# Editing a minibinder against an ArsR family regulator

The target is an ArsR family transcriptional regulator from Bacillales.

Target sequence: MALTTEQIAAISKALSDPIRLRILDLIQAGYDQLSSSPPVTCCTGGVCVCDIQDALGMAQSKVSYHLRELKNAGLVNETKVGKWNFYMINYFTLKMFQEELQHRYNGGAENDATKLGDSESNRAGSA

Starting binder sequence: RRRRERERRELIRLLIDDLEDILDLHRSGRINDERLKARFRNAVDNAAAVFRRRGLPFDGDEVYKALMKLDGFSDEKIYDIFEEYGLQ

Predicted complex (target, then binder):
């Protein structure tokens, strides 16, 4: 399907930290909610690491650690513009995550004909 | 092979859904033209990276044509994003 069990687990692990959720919220809101301006004219649509540091009151190494965790899970993209690192949310990863959870755990809706010997149901459904 | 084609089509559908969400934000006035372009590039680049990582063919022309069928999509300023991925 869209993601393997291992991929779902990796994304879930990255999302399980309140600090990383706060970082994602900041990146999604962008400079509209930050009290600073981007260090360069923004052509990426992302948020700079230094502005995330300032907003959270956290050391660069701690912010960088969390951003690496998010990046490794495919939840953010890093773009360099000059000496600046900008981060954007990877919404395609989130779409795959949402789709896979909904596909696997759909409250009993049938998404495959293999679950309980639905061979006849599948034939009737095709006709 | 059939599973790879099914997977490819599923990922294309997810990308189109993502792009439709961005178009809806733009039509409602929640994002401007520059934001629209940035979000589109991010969405397409991210999907293309998934296709590359999985060894699936990514066809920007297919995505662009699917978008052309959507209501209100005609902005040539977004065309260059798809050009990078085989719309040449």
């Amino acid at each position: 399907m869209a993601l393997t069990t291992e991929q779902i687990a990796a994304i879930s692990k990255a999302l399980s930290d309140p600090i990383r959720l706060r970082i994602l919220d900041l990146i999604q809101a962008g400079y509209d909610q930050l009290s600073s301006s981007p260090p360069v004219t923004c052509c990426t649509g992302g948020v700079c690491v230094c502005d995330i540091q300032d907003a959270l009151g956290m050391a660069q190494s701690k912010v960088s650690y969390h951003l690496r965790e998010l990046k490794n899970a495919g939840l953010v993209n890093e773009t360099k513009v000059g000496k600046w690192n900008f981060y954007m949310i990877n919404y395609f990863t989130l779409k795959m995550f949402q789709e896979e959870l909904q596909h696997r755990y759909n409250g009993g809706a049938e998404n495959d004909a293999t679950k309980l010997g639905d061979s006849e149901s599948n034939r009737a459904g095709s006709a | 092979r059939r599973r790879r084609e099914r997977e490819r089509r599923e990922l294309i559908r997810l990308l189109i859904d993502d792009l439709e969400d961005i178009l809806d934000l733009h039509r409602s006035g929640r994002i401007n033209d520059e934001r629209l372009k940035a979000r589109f590039r991010n969405a397409v680049d991210n999907a293309a990276a998934v296709f590359r990582r999985r060894g699936l063919p990514f066809d920007g022309d297919e995505v662009y044509k699917a978008l052309m069928k959507l209501d209100g999509f005609s902005d040539e300023k977004i065309y260059d994003i798809f050009e990078e991925y085989g719309l040449q």

All structures and changes in binding described here are computed predictions, and none has been checked by experiment.

## A38F and N42V

Do A38F and N42V strengthen the binder's predicted hold on the target?

No, it stays roughly where it was. In the binder's second helix, A38 only grazes the target's T44, G45 and M88, while the larger F38 rests against G45 and M88. V42 keeps the contact N42 makes with M88, but its nonpolar side chain cannot hydrogen-bond to the target's I89 backbone. The gain and loss may cancel. The starting design remains the parent sequence, the best so far and the base for further edits.

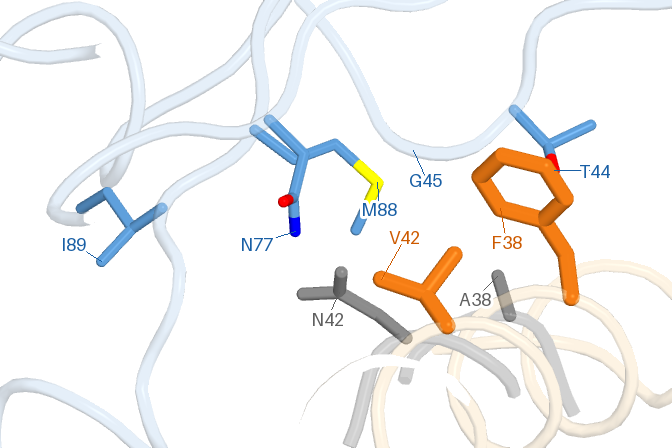
A38F and N42V near target T44, G45, N77, M88 and I89, with old side chains gray, new ones orange and target residues blue. Each close-up shows one of several predicted models, with close polar atoms joined by dashes; the text goes by what most predictions agree on, which may be fewer bonds.

## A38D and V50I

Does the A38D and V50I design show enhanced predicted affinity over the parent sequence?

No, it is greatly diminished, and no reliable bound structure emerges. D38 brings a charge to a spot beside uncharged target residues, and I50 adds bulk where V50 already meets the target's F92 and M96. Either could be responsible, and neither is kept.

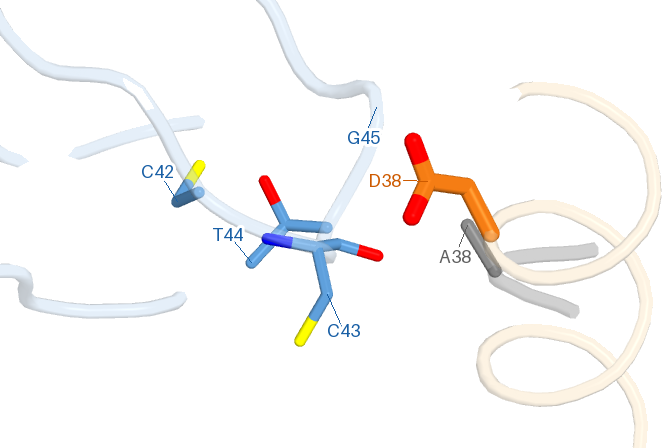
A38D beside target C42, C43, T44 and G45.

## R13N and L14M

Might R13N with L14M be expected to bind more poorly?

Yes, much poorer binding is expected. In the binder's first helix, R13 forms a salt bridge with the target's E99, whereas the shorter, neutral N13 makes no lasting contact. M14 touches the same target residues as L14: F92, M96 and E99. Binder N42 also loses its hydrogen bond to I89. The missing charge pair is a plausible cause, though methionine may contribute. Both edits are dropped.

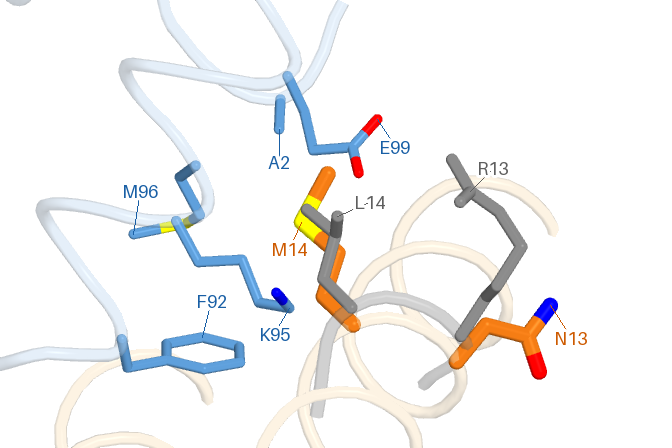
R13N and L14M with target A2, F92, K95, M96 and E99.

## L11I and D18N

What is the predicted effect of L11I and D18N on binding?

Decline, and a steep one. On the first helix, L11 reaches both F92 and M96 of the target, but I11 reaches only F92. N18 still lies against the target's K95, without the negative charge that suits a lysine. A new hydrogen bond from binder N42 to target N77 evidently does not compensate, and the parent sequence stands.

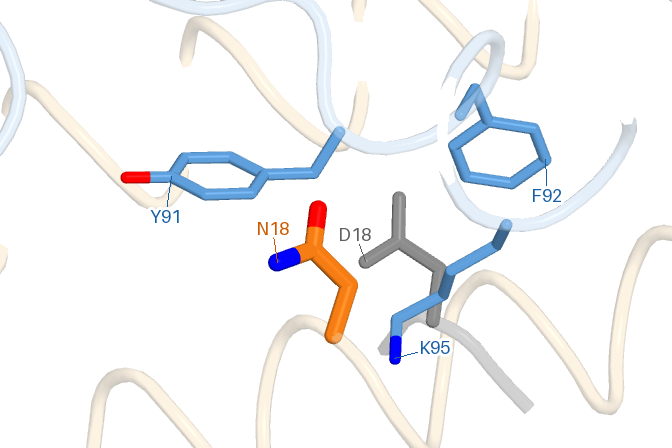
D18N next to target Y91, F92 and K95.

## N46Q and V50I

Do N46Q and V50I tighten the modelled hold on the target?

No, it becomes far weaker, with no dependable placement of the binder. N46, on the second helix, hydrogen-bonds to the target's N77 and N90. Glutamine offers the same amide on a longer arm, which may overshoot these partners. V50I has now appeared in two designs that lose their placement, making it suspect too, though it is never tested alone. Neither edit is retained.

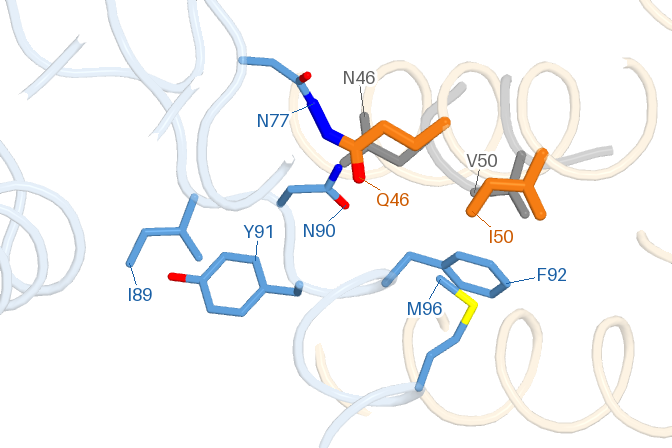
N46Q and V50I among target N77, I89, N90, Y91, F92 and M96.

## L11Y and L15Y

Is affinity predicted to rise above the parent sequence's with L11Y and L15Y?

No, it falls sharply, and the complex cannot be modelled with confidence. Both leucines lie against the target's F92, and L11 also meets M96. Two large rings with polar hydroxyls probably crowd this hydrophobic patch. The leucines stay.

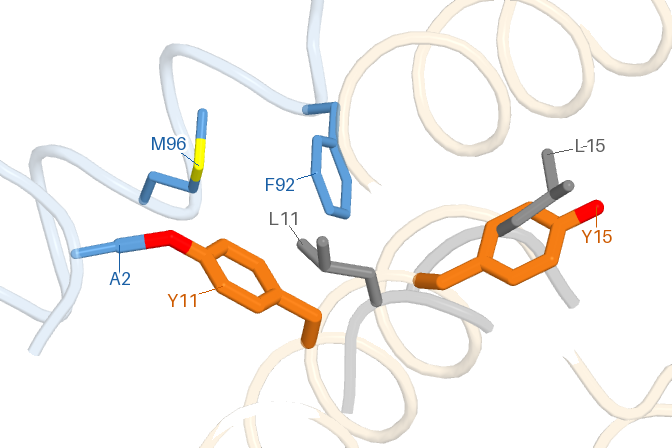
L11Y and L15Y near target A2, F92 and M96.

## L11I and D18E

Should poorer binding be expected from L11I with D18E?

Yes, it should. I11 trades the target's M96 for M1 while keeping F92. E18 preserves the negative charge beside K95 and extends to the target's Y91. Elsewhere, binder N42 gains a hydrogen bond to N77, and binder V50 loses M96. The predicted drop is smaller than with L11I and D18N, which suggests that an acid suits position 18 better than an amide. These edits are set aside.

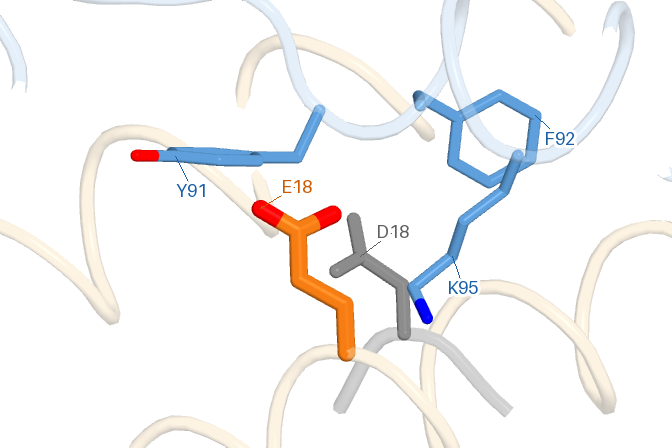
D18E alongside target Y91, F92 and K95.

## L11I and L15E

What verdict describes the computed effect of L11I and L15E on binding?

Decline, a severe one that leaves no trustworthy bound arrangement. E15 replaces a leucine that touches the target's F92, and burying a charge against an aromatic face is usually costly. Since the other L11I designs do settle on the target, E15 is the likelier cause of that loss. The parent sequence is unchanged.

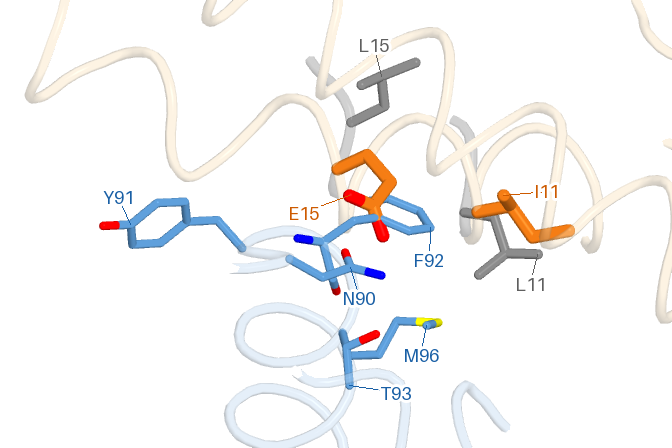
L15E and L11I, laid onto the parent sequence's pose, near target N90, Y91, F92, T93 and M96.

## N42D and N46S

Do N42D and N46S strengthen predicted binding?

No, it gets weaker. D42 stays against the target's M88 and hydrogen-bonds to N77, but gives up the bond to the I89 backbone. The shorter S46 keeps N77 and loses N90. Both binder side chains now share one hydrogen-bonding partner, which probably anchors the second helix less well. Neither edit goes forward.

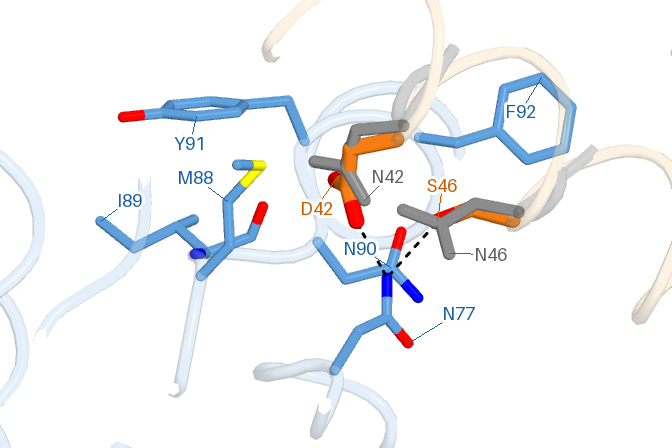
N42D and N46S facing target N77, M88, I89, N90, Y91 and F92.

## L11G and L14I

Does the design with L11G and L14I have enhanced computed affinity?

Yes, it is enhanced. G11 gives up leucine's packing on the target's F92 and M96, and only brushes M1 and F92. I14 keeps F92, M96 and E99 while adding M1 and K95. Binder F51 and L56 now touch M1 as well. Removing the side chain at 11 may let the target's N-terminal methionine settle among these hydrophobic residues, though the two edits cannot be credited separately. This design becomes the parent sequence.

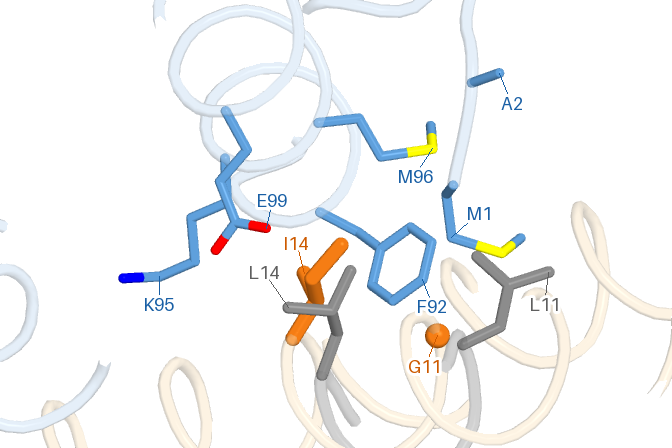
L11G and L14I with target M1, A2, F92, K95, M96 and E99.

## D17I and R39K

Might D17I and R39K be expected to weaken binding?

Yes, poorer binding is expected. On the first helix, I17 touches the target's K95 but cannot replace the salt bridge made by D17, a likely cost. On the second, K39 rests on M88 as R39 does. Binder N42 gains a hydrogen bond to N77, while I14 loses M96 and L56 loses M1. Both edits are discarded.

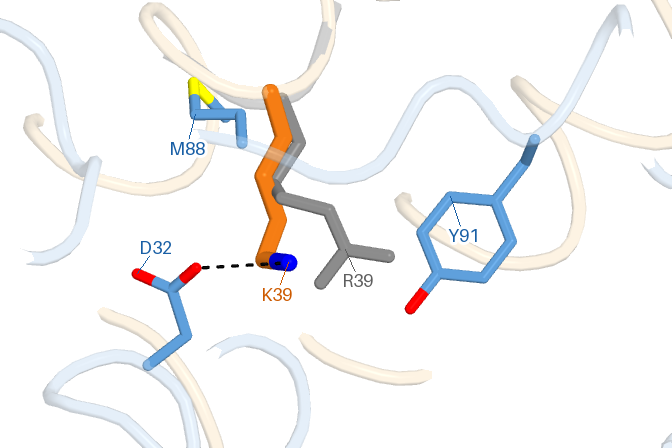
R39K near target D32, M88 and Y91.

## R1S and N32S

How do R1S and N32S change predicted binding?

Improvement. Position 1, at the binder's tip, has no stable target contact before or after. Binder N32, in the loop before the second helix, has none either, but S32 hydrogen-bonds to the target's D32 through both backbone and side chain. Binder R35 also gains a hydrogen bond to the target's G45 backbone. A small hydroxyl suits an aspartate partner, so N32S is the likelier contributor, although R1S comes with it. Both join the parent sequence.

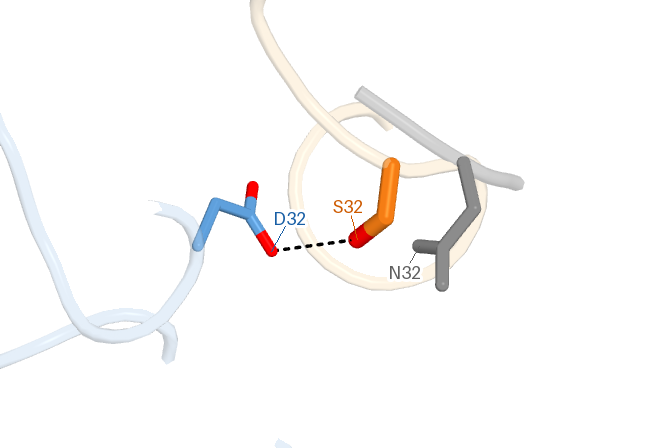
Binder edit N32S beside target D32.

## E7K and R35Y

Do E7K and R35Y firm up the modelled hold on the target?

No, it loosens. E7, on the first helix, lies against the target's M1, which K7 hardly reaches. Y35 retains contact with the target's G45 but loses arginine's hydrogen bond to that backbone and its salt bridge with target D32. A neutral ring seems a poor substitute for a positive hydrogen-bond donor here. The parent sequence holds.

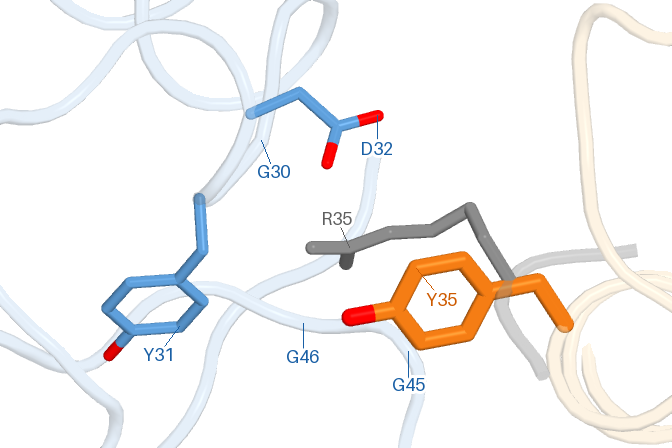
R35Y near target G30, Y31, D32, G45 and G46.

## I14M and G86A

Do I14M and G86A enhance predicted affinity over the parent sequence?

No, it is diminished. Position 86, in the binder's tail, stays clear of the target. M14 keeps the contacts of I14 and adds M96, which this parent sequence's I14 does not reach. However, binder L15 loses F92, D17 and D21 lose their salt bridges with K95, and E10 and D17 come close to the target's like-charged E99. Methionine may shift the first helix, gaining one contact at the expense of several. Neither edit is adopted.

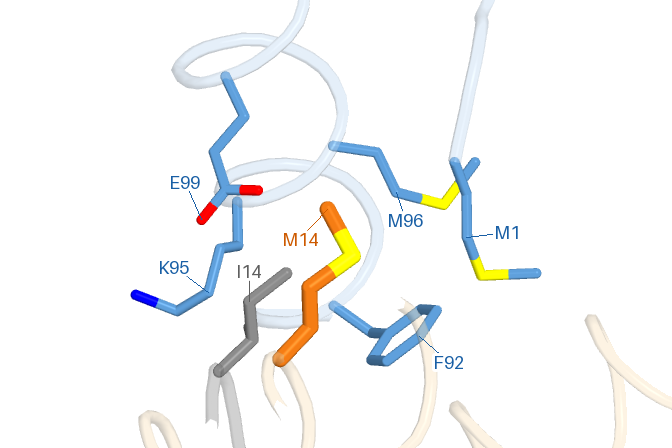
I14M among target M1, F92, K95, M96 and E99.

## N46S and R54S

Would N46S with R54S be expected to bind more poorly?

Yes, weaker binding is expected. S46 again keeps the target's N77 but loses N90. On the same helix, R54 lies against the target's M1 and hydrogen-bonds to the A2 backbone, and S54 does neither. Binder R35 loses its bond to G45, while E10 gains contact with M1 but approaches the negative E99. Both serines appear too short for these roles and are left behind.

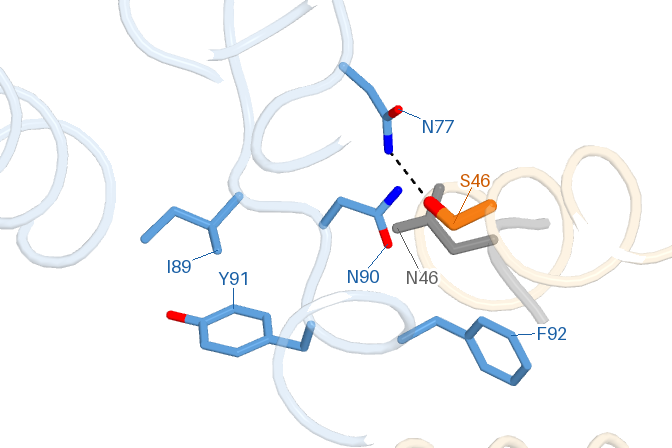
N46S with target N77, I89, N90, Y91 and F92.

## R35L and R39T

What verdict sums up the predicted effect of R35L and R39T on binding?

Decline, and a large one, with no convincing model of the complex. Leucine cannot reproduce the polar bonds from R35 to the target's D32 and G45, and threonine may be too short to reach M88 as R39 does. Removing two positive charges near target D32 probably hurts as well. Both arginines remain.

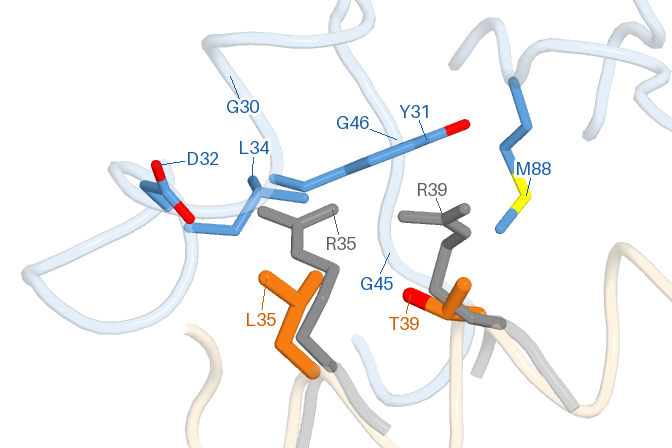
R35L and R39T near target G30, Y31, D32, L34, G45, G46 and M88.

## N46L and A47T

Do N46L and A47T strengthen the computed hold on the target?

No, it is far weaker, and the binder's position becomes uncertain. L46 has no polar group for the target's N77 and N90. T47 adds a branch and a hydroxyl where the small A47 sits against F92. Lost hydrogen bonds and crowding could both contribute, and neither edit is kept.

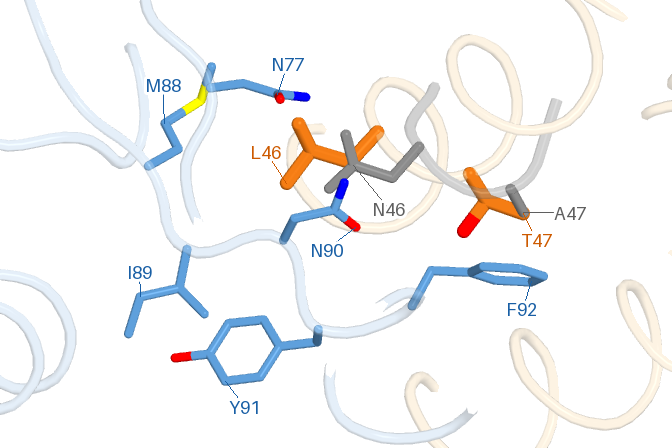
N46L and A47T facing target N77, M88, I89, N90, Y91 and F92.

## The resulting design

Which design comes out best overall?

It is the one carrying R1S, L11G, L14I and N32S. Its interface is modelled with confidence, and it is predicted to bind far better than the starting design.

Final binder sequence: SRRRERERREGIRILIDDLEDILDLHRSGRISDERLKARFRNAVDNAAAVFRRRGLPFDGDEVYKALMKLDGFSDEKIYDIFEEYGLQ

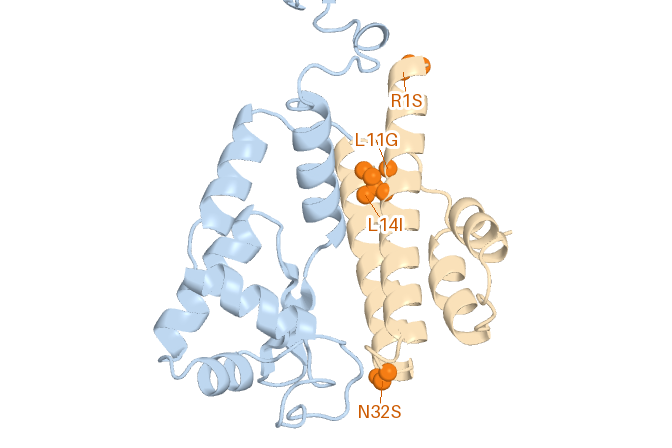
The whole final complex, with the target pale blue, the binder pale orange and side chains that differ from the start as orange spheres.

## What the target wants

What do the predictions favor in a binder?

They favor a compact hydrophobic surface around the target's F92, M96 and M1, supplied by binder I14, L15, A47, V50, F51 and L56. Glycine at 11 does well together with isoleucine at 14, perhaps by leaving room for M1.

Around that surface, they favor complementary charges: binder acids at 17, 18 and 21 for target K95, R13 for target E99, and R35 for target D32. The preferred hydrogen-bonding side chains are S32 for target D32, N46 for N77 and N90, and the long R54 for the A2 backbone. R39 and N42 cover the target's M88, and N42 also bonds to the I89 backbone, though valine is tolerated there alongside F38.

Because the edits come in pairs, the warnings about individual positions are inferences. The predictions argue against added bulk or charge facing F92, methionine at 14, replacing N46 with a longer, shorter or nonpolar side chain, and giving up the salt bridges to the target's K95, E99 and D32.